Mutational analysis of a minibinder against a polymerase nucleotidyl transferase domain

The target was a polymerase nucleotidyl transferase domain-containing protein from the Patescibacteria group.

Target sequence: MIHMKMSINQDLLEIVCNKQNISYIGLFGSQARGDAHPDSDVDVLVDFEQTKSYFELARVQEALEKVFDKKVDLVLRNKIKSTLKHYIFNDLTTLYEKR

Starting binder sequence: STPAEARRLFDEYGDESFRRFLREPGNQPVSVRSIQAFARAITDANPGELRARLRNPEFRSAFMDAAGEYYIENAARDDAQ

The two are predicted to dock like this:
Amino acid sequence: MIHMKMSINQDLLEIVCNKQNISYIGLFGSQARGDAHPDSDVDVLVDFEQTKSYFELARVQEALEKVFDKKVDLVLRNKIKSTLKHYIFNDLTTLYEKR
Amino acid sequence: STPAEARRLFDEYGDESFRRFLREPGNQPVSVRSIQAFARAITDANPGELRARLRNPEFRSAFMDAAGEYYIENAARDDAQ
């Protein structure tokens, strides 16, 4: 399914999510609102089934950059302070959630 | 061991630097970018101790993993300090 605000390869997204044990990925920030500039990063909120090391996270971010064909800023869902949840969740659009 | 040595640096140097780093709202979410920026901030605050050591690729890798581990463990703490 192609997202109306930007082109997303849904098949590739699901392959990456399965390979990297992603349990949730959602779009937030300017891309989710539709006011992104052409060189804006893609902000994604991600949850994993397992703890990832720094290098594992960097590889996941790199794989997602191929899916979105843009720079990606990968943010961990389970490490958001309660005071920031409003800013992220107001615009959050789910792209993948493991059943 | 090199991973344990790297981790002790963040236990020793990290708390005050991390609190200062988190004053910027953009650093508060845990991300690949914010972990990199934090590791850079620690290095810049301790250049005599860290610049030469970080030329060693094994130590540099352990340092980045320790930075990530520290950030992930500590980023969700309340601001009420």

Every structure and binding outcome described here was computed, and none was measured.

Mutant 1 was I72L+R77D. In the starting binder, Ile72 of helix 4 lay against target Leu76 and Lys79, with a backbone hydrogen bond to the latter, while loop residue Arg77 had no stable contact. The pair was disfavored by the calculation, and the starting design remained the incumbent. Leu72 kept the hydrogen bond but no longer packed against target Lys79, and Asp77 only grazed the target. Poorer packing at position 72 may have contributed, although the two mutations were not separated.

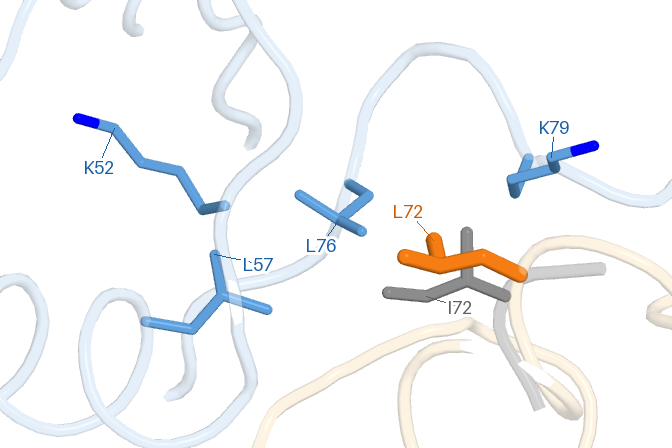
I72L with target Lys52, Leu57, Leu76 and Lys79, showing the old side chain in gray, the new one in orange and target residues in blue. In every panel, a dashed line is a polar contact in that particular model; the text counts only contacts that most of the models share.

Mutant 2, Q28I+S31G, altered the loop before helix 2, where Gln28 brushed target Leu84 and Ser31 rested on target Val75. Computed binding went down sharply. The binder could not be placed reliably on the target, so no new contacts could be assigned. Glycine removes the serine side chain and frees the backbone, which may have loosened the loop, but Q28I could also have been responsible.

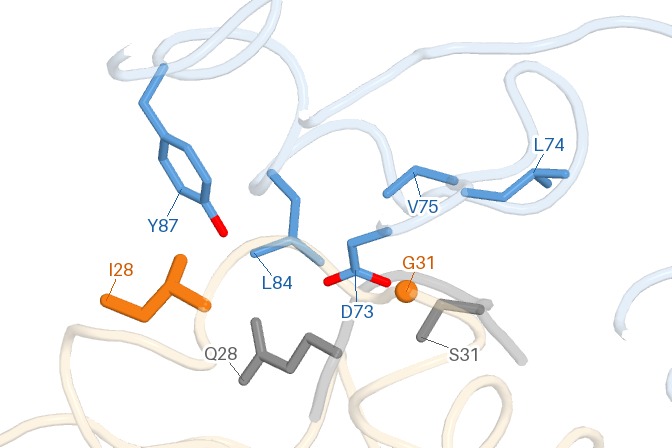
Q28I+S31G with target Asp73, Leu74, Val75, Leu84 and Tyr87.

Mutant 3 carried Y71F alone, at a helix 4 position with no persistent target contact. The mutation was predicted to boost binding and was carried forward. Phe71 likewise stayed off the target, so the contacts did not explain the gain. Loss of the hydroxyl may have improved packing within the binder.

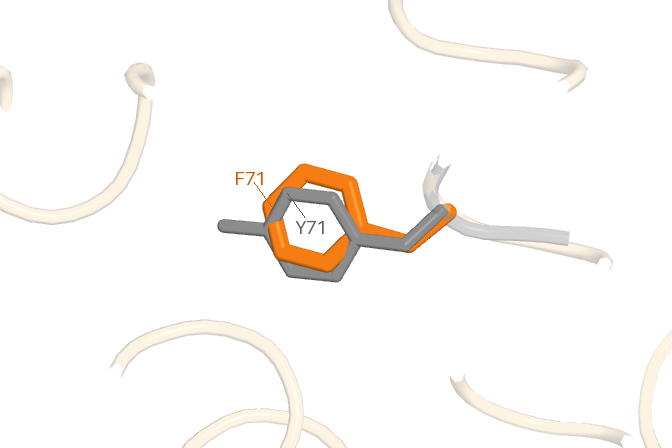
Y71F, with no target residue near enough to be drawn.

In mutant 4, G14K+D65N, the replaced residues were Gly14 of helix 1, which did not engage the target, and Asp65 of helix 4, which lay against target Phe55. The calculation favored the pair, and both joined Y71F in the incumbent. Lys14 made no stable contact, and Asn65 stayed on target Phe55. Elsewhere, binder Gln28 and Arg77 engaged target Lys81, and binder Asp78 hydrogen-bonded to target Ser82. A neutral amide plausibly suited the aromatic ring better than a carboxylate, though replacing a helical glycine could also have steadied the fold.

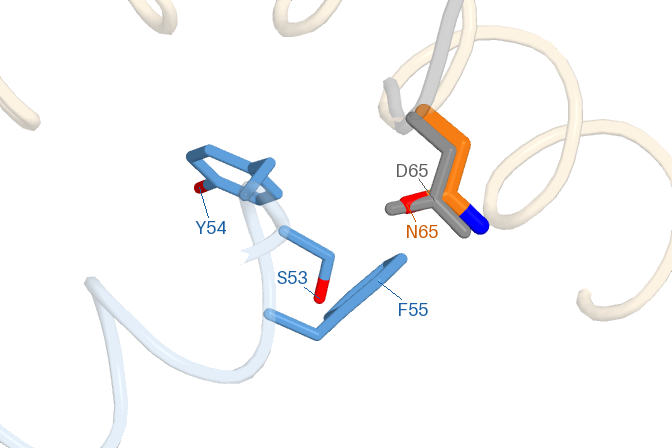
D65N beside target Ser53, Tyr54 and Phe55.

Mutant 5 introduced G68K in helix 4, where the glycine had only marginal contact with target Tyr54. This was expected to hurt binding and was not retained. Lys68 reached target Tyr54 and the backbone of target Lys52, but binder Gln36 lost its hydrogen bond to that tyrosine, and binder Gln28 and Val30 lost packing. The long side chain apparently made its contacts at the expense of existing ones.

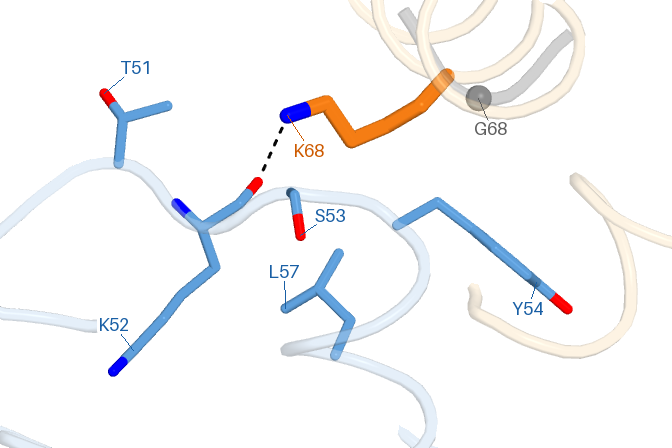
G68K with target Thr51, Lys52, Ser53, Tyr54 and Leu57.

Mutant 6 was V32L+E73L. Val32 of helix 2 sat among target Leu57, Ala58 and Gln61 and shared a main-chain hydrogen bond with target Leu74, while Glu73 of helix 4 skimmed target Lys79. The pair was predicted to diminish binding greatly. Leu32 added contact with target Tyr54 but lost the main-chain bond, Leu73 had no stable contact, and binder Ser31 lost a hydrogen bond to target Asp73. A larger residue at position 32 may have pushed this segment off the target strand.

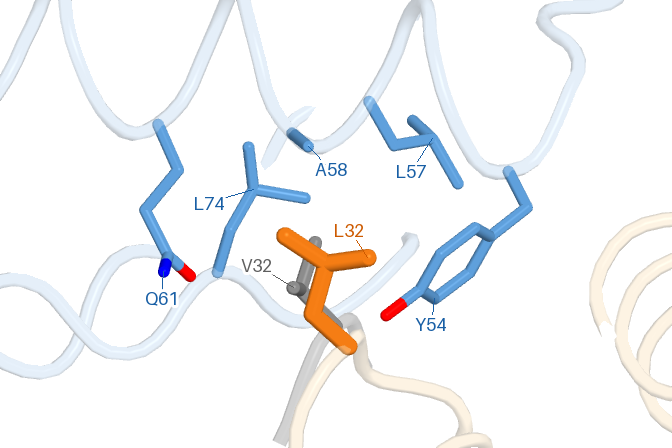
V32L among target Tyr54, Leu57, Ala58, Gln61 and Leu74.

Mutant 7, S31K+I35M, replaced Ser31, which hydrogen-bonded to target Asp73 and touched target Val75, and Ile35 of helix 2, which leaned on target Tyr54. It was strongly disfavored by the calculation. Lys31 formed a salt bridge with target Asp73 and Met35 extended to target Leu57, yet binder Val30 lost both its main-chain hydrogen bond and its packing with target Leu76. The new contacts probably could not compensate for disrupted backbone pairing, whichever mutation caused it.

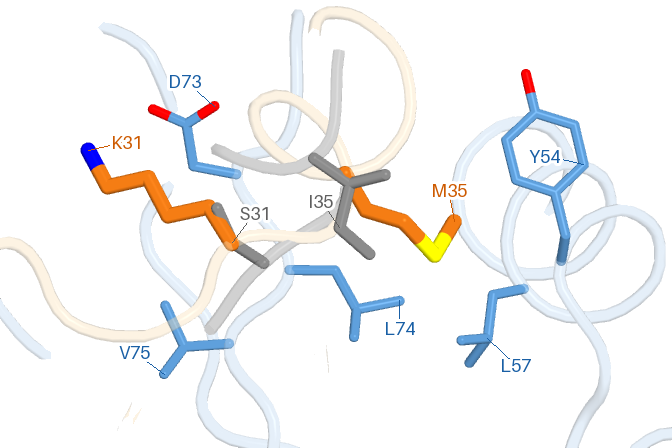
S31K+I35M with target Tyr54, Leu57, Asp73, Leu74 and Val75.

Both mutations of mutant 8, S61D+E73D, lay in helix 4, where Ser61 contacted target Phe55 and Glu73 lightly touched target Lys79. Computed binding went down. Asp61 remained against the phenylalanine, whereas binder Asp73 had no lasting contact. The cost of partly desolvating a carboxylate beside a nonpolar ring was a possible cause, as was the low helix propensity of both aspartates.

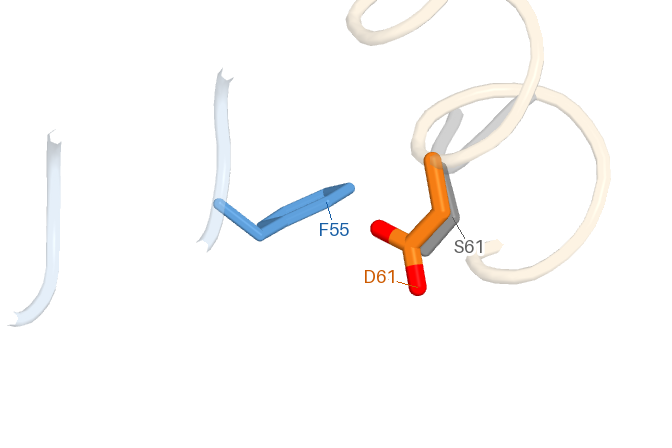
S61D beside target Phe55.

Mutant 9 was V30D+I72V. Loop residue Val30 paired its backbone with target Leu76 and packed against that residue and target Lys79, and binder Ile72 contacted the same two residues. A large loss of binding was predicted. No dependable arrangement of the complex emerged. A charge at position 30 and a shorter side chain at position 72 could each have spoiled the nonpolar cover over target Leu76.

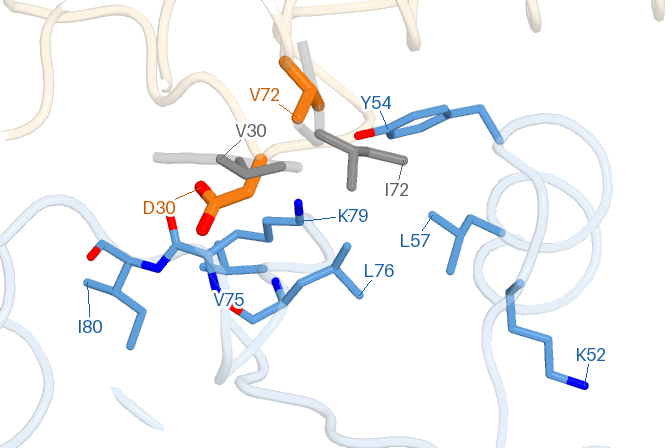
V30D+I72V with target Lys52, Tyr54, Leu57, Val75, Leu76, Lys79 and Ile80.

Mutant 10, S31Y, changed only the serine that contacted target Asp73 and Val75. It was expected to hurt binding severely. The placement of the binder was again too uncertain to give contacts. Together with the glycine and lysine mutants, this suggested that the site needed a small hydrogen-bonding side chain able to fit close to the target strand.

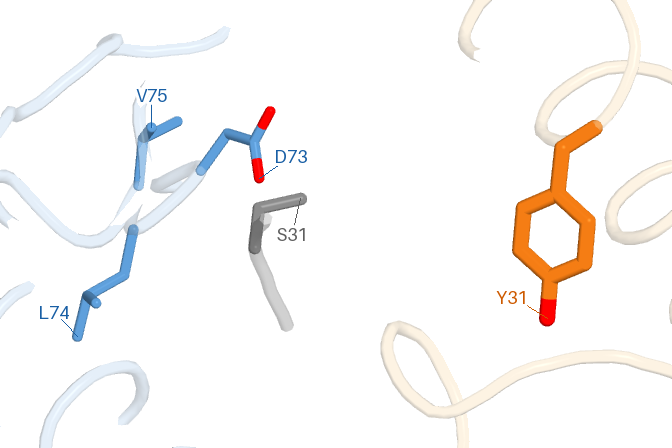
S31Y superimposed on the incumbent's pose, with target Asp73, Leu74 and Val75.

In mutant 11, I72M replaced the isoleucine that packed against target Leu76 and made a backbone hydrogen bond to target Lys79. The calculation disfavored the change. Met72 kept both interactions and reached target Leu57, but binder Val30 lost its packing with target Leu76, and binder Gln28 and Arg77 lost contacts with target Lys81. The compact, β-branched shape of isoleucine may have supported its neighbors better than a flexible chain did.

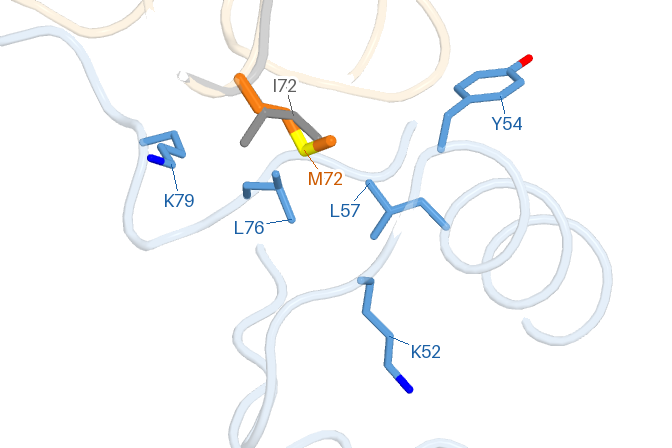
I72M with target Lys52, Tyr54, Leu57, Leu76 and Lys79.

Mutant 12, V32F+R33K, altered adjacent residues of helix 2. Val32 nestled against target Leu57, Ala58 and Gln61, and Arg33 formed salt bridges with target Asp41 and Asp73. Computed binding fell steeply. Phe32 kept the valine's contacts and added target Tyr54, while Lys33 retained only the salt bridge to target Asp41, with a backbone hydrogen bond to target Asp73. Binder Arg77 and Asp78 lost their hydrogen bonds to the target. Crowding at position 32, reduced charge pairing at position 33, or both could account for the result.

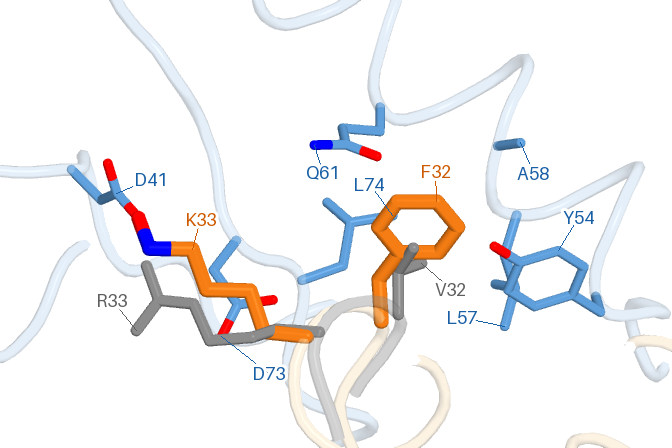
V32F+R33K with target Asp41, Tyr54, Leu57, Ala58, Gln61, Asp73 and Leu74.

Mutant 13 was S61I+D78K. Ser61 touched target Phe55, and Asp78, in the C-terminal loop, hydrogen-bonded to target Ser82. The combination was predicted to diminish binding. Ile61 still met target Phe55, but binder Asn65 came off that ring, and Lys78 made no stable contact. Isoleucine may have displaced its helical neighbor, and the charge reversal near target Lys81 may have pushed the loop away.

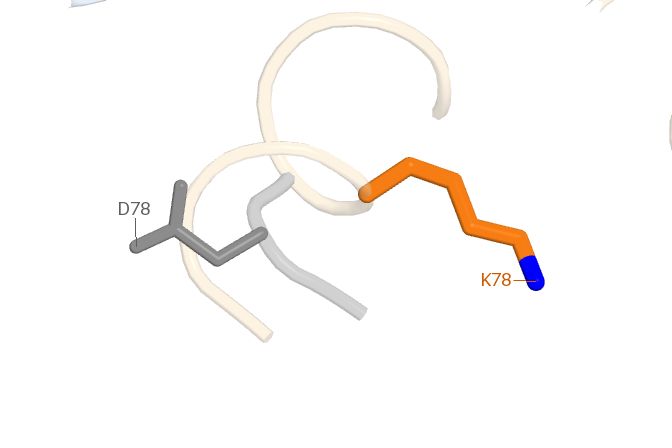
D78K with the incumbent superimposed on the mutant's pose and no target residue near enough to be drawn.

Mutant 14, R33A+A75G, truncated the arginine that bridged target Asp41 and Asp73 and a loop alanine that grazed target Lys81. It was disfavored by the calculation. Ala33 made neither salt bridge and scarcely reached target Asp73, while Gly75 remained peripheral. Lost charge complementarity was the simplest explanation, although a more flexible loop could have contributed.

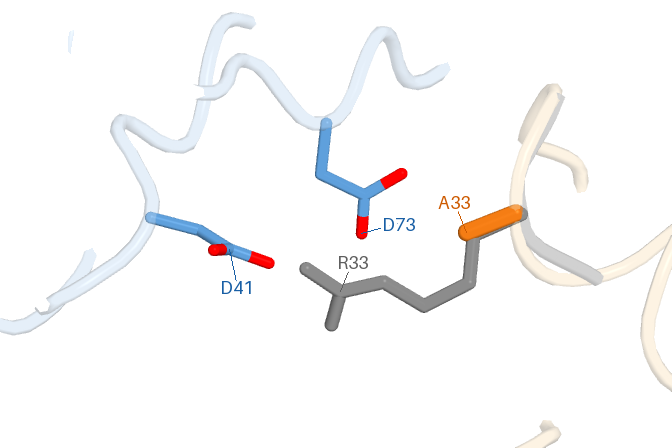
R33A with target Asp41 and Asp73.

Mutant 15 carried the single mutation I35L, at the helix 2 residue resting on target Tyr54. Computed binding dropped by a wide margin. Leu35 still touched the tyrosine, and binder Val32 and Arg33 gained contacts with the target strand, but binder Gln28, Pro29 and Val30 all lost packing. Moving the branch point of the side chain seemed enough to shift the preceding loop, much as had happened in the mutant containing Met35.

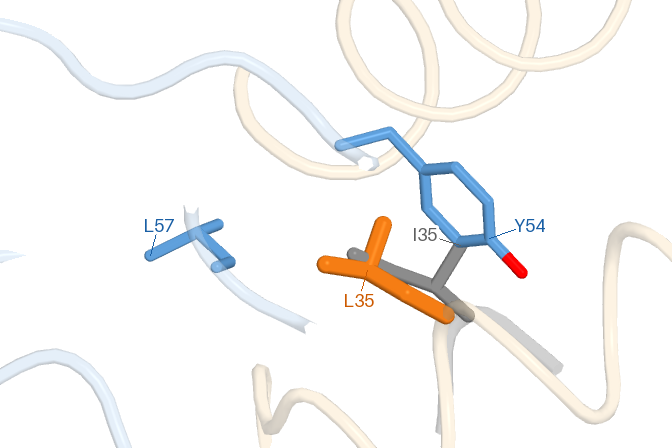
I35L beside target Tyr54 and Leu57.

In mutant 16, P29R+N65L, the outgoing loop residue Pro29 lay on target Val75 and Leu84, and Asn65 lay on target Phe55. The pair was expected to help binding, and this mutant became the incumbent. Arg29 packed against target Phe28 and formed salt bridges with target Asp43 and Asp73, while Leu65 stayed on target Phe55. Binder Arg33 gained a salt bridge to target Glu65, although binder Val30 lost its packing with target Leu76. A cation in an acidic patch and a nonpolar residue on an aromatic ring were both plausible benefits, and neither was tested alone.

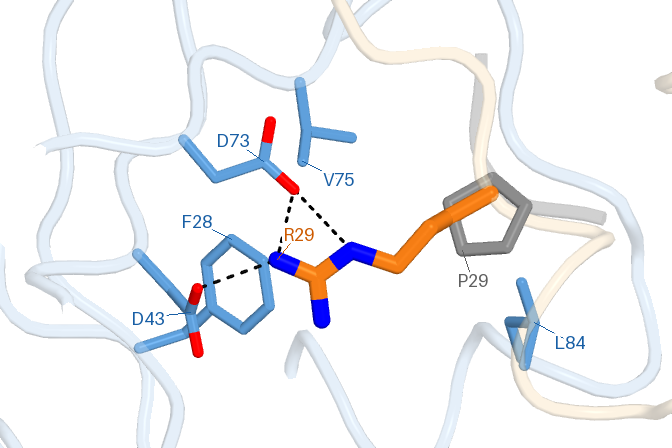
P29R with target Phe28, Asp43, Asp73, Val75 and Leu84.

Mutant 17 was I72Y+D78H. In the new incumbent, Ile72 packed against target Leu76 and Lys79, and Asp78 hydrogen-bonded to the side chain and backbone of target Ser82. The calculation strongly disfavored the pair. Tyr72 spread onto target Lys52, Ser53, Tyr54 and Leu57, and His78 exchanged the serine bonds for a backbone hydrogen bond to target Lys81. Binder Val30 lost its main-chain bond to target Leu76, suggesting that the bulky ring may have wedged the partners apart, though the lost serine bonds could also have mattered.

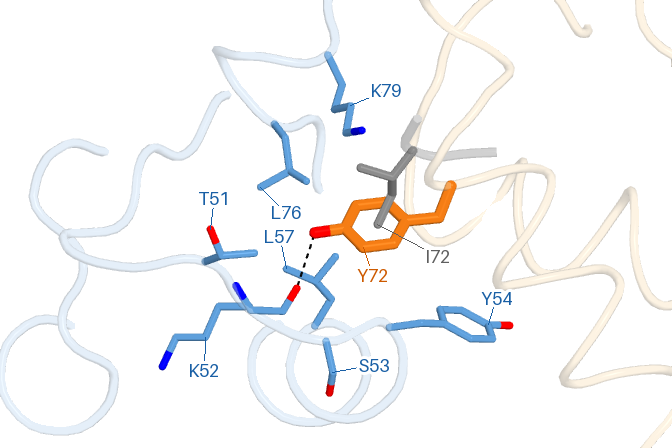
I72Y with target Thr51, Lys52, Ser53, Tyr54, Leu57, Leu76 and Lys79.

Mutant 18, R29K, replaced the arginine that contacted target Phe28, Asp43 and Asp73. Computed binding was essentially unchanged, and arginine was retained. Lys29 preserved both salt bridges and the contact with the ring, and also touched target Val75. A long, positively charged side chain of either kind appeared to serve here.

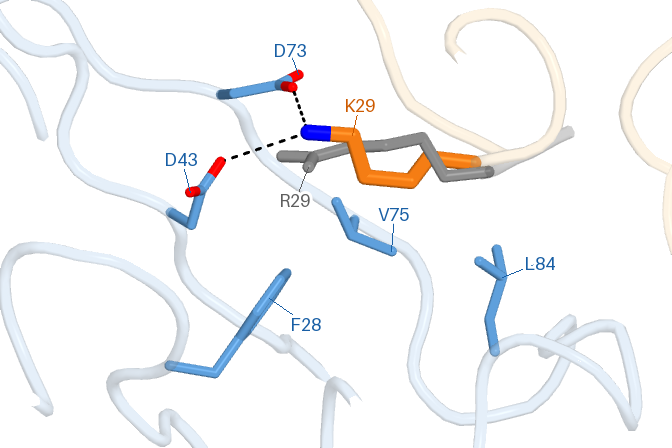
R29K with target Phe28, Asp43, Asp73, Val75 and Leu84.

Mutant 19 introduced A76W in the C-terminal loop, where the alanine lay against target Lys79 and Ile80. The calculation was largely indifferent, so the incumbent stood. Trp76 contacted the same two residues, and its extra bulk presumably found no pocket to fill.

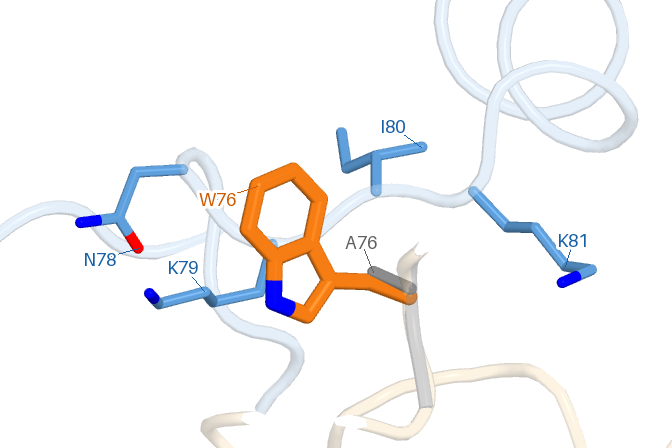
A76W with target Asn78, Lys79, Ile80 and Lys81.

The best design overall was mutant 16, which carried G14K+P29R+D65L+Y71F relative to the start. It was predicted to bind far better than the starting design, and its interface was modelled with confidence.

Final binder sequence: STPAEARRLFDEYKDESFRRFLREPGNQRVSVRSIQAFARAITDANPGELRARLRNPEFRSAFMLAAGEYFIENAARDDAQ

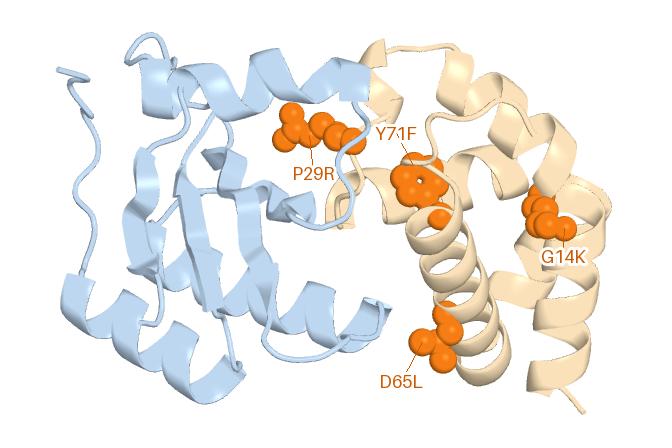
The final complex, with the target in pale blue, the binder in pale orange and side chains that differ from the start as orange spheres.

Taken together, the predictions favored a binder that lay closely along the target strand from Val72 to Leu76, with binder Val30 and Val32 making main-chain hydrogen bonds to target Leu76 and Leu74, respectively. The preferred side chains around this pairing were compact: valine at binder positions 30 and 32, serine at 31, and isoleucine at 35 and 72, against target Tyr54 and Leu76. Single mutations supported the choices at 31, 35 and 72, whereas the evidence for the valines came from double mutants. Beside this core, the calculation favored long cations facing target Asp41, Asp43, Glu65 and Asp73, with arginine or lysine at binder position 29 and arginine at 33.

The favored design also covered target Tyr54 and Phe55 with uncharged residues, namely binder Gln36, Ser61, Met64 and Leu65, and kept binder Asp78 as a hydrogen-bond partner for target Ser82. Away from the interface, phenylalanine was preferred to tyrosine at binder position 71. The predictions argued against carboxylates next to target Phe55 or Leu76, against added bulk at binder positions 31, 32, 68 and 72, and against even conservative replacement of the two isoleucines. Extra side-chain contacts did not improve computed binding in any mutant that lost a main-chain hydrogen bond to the target strand.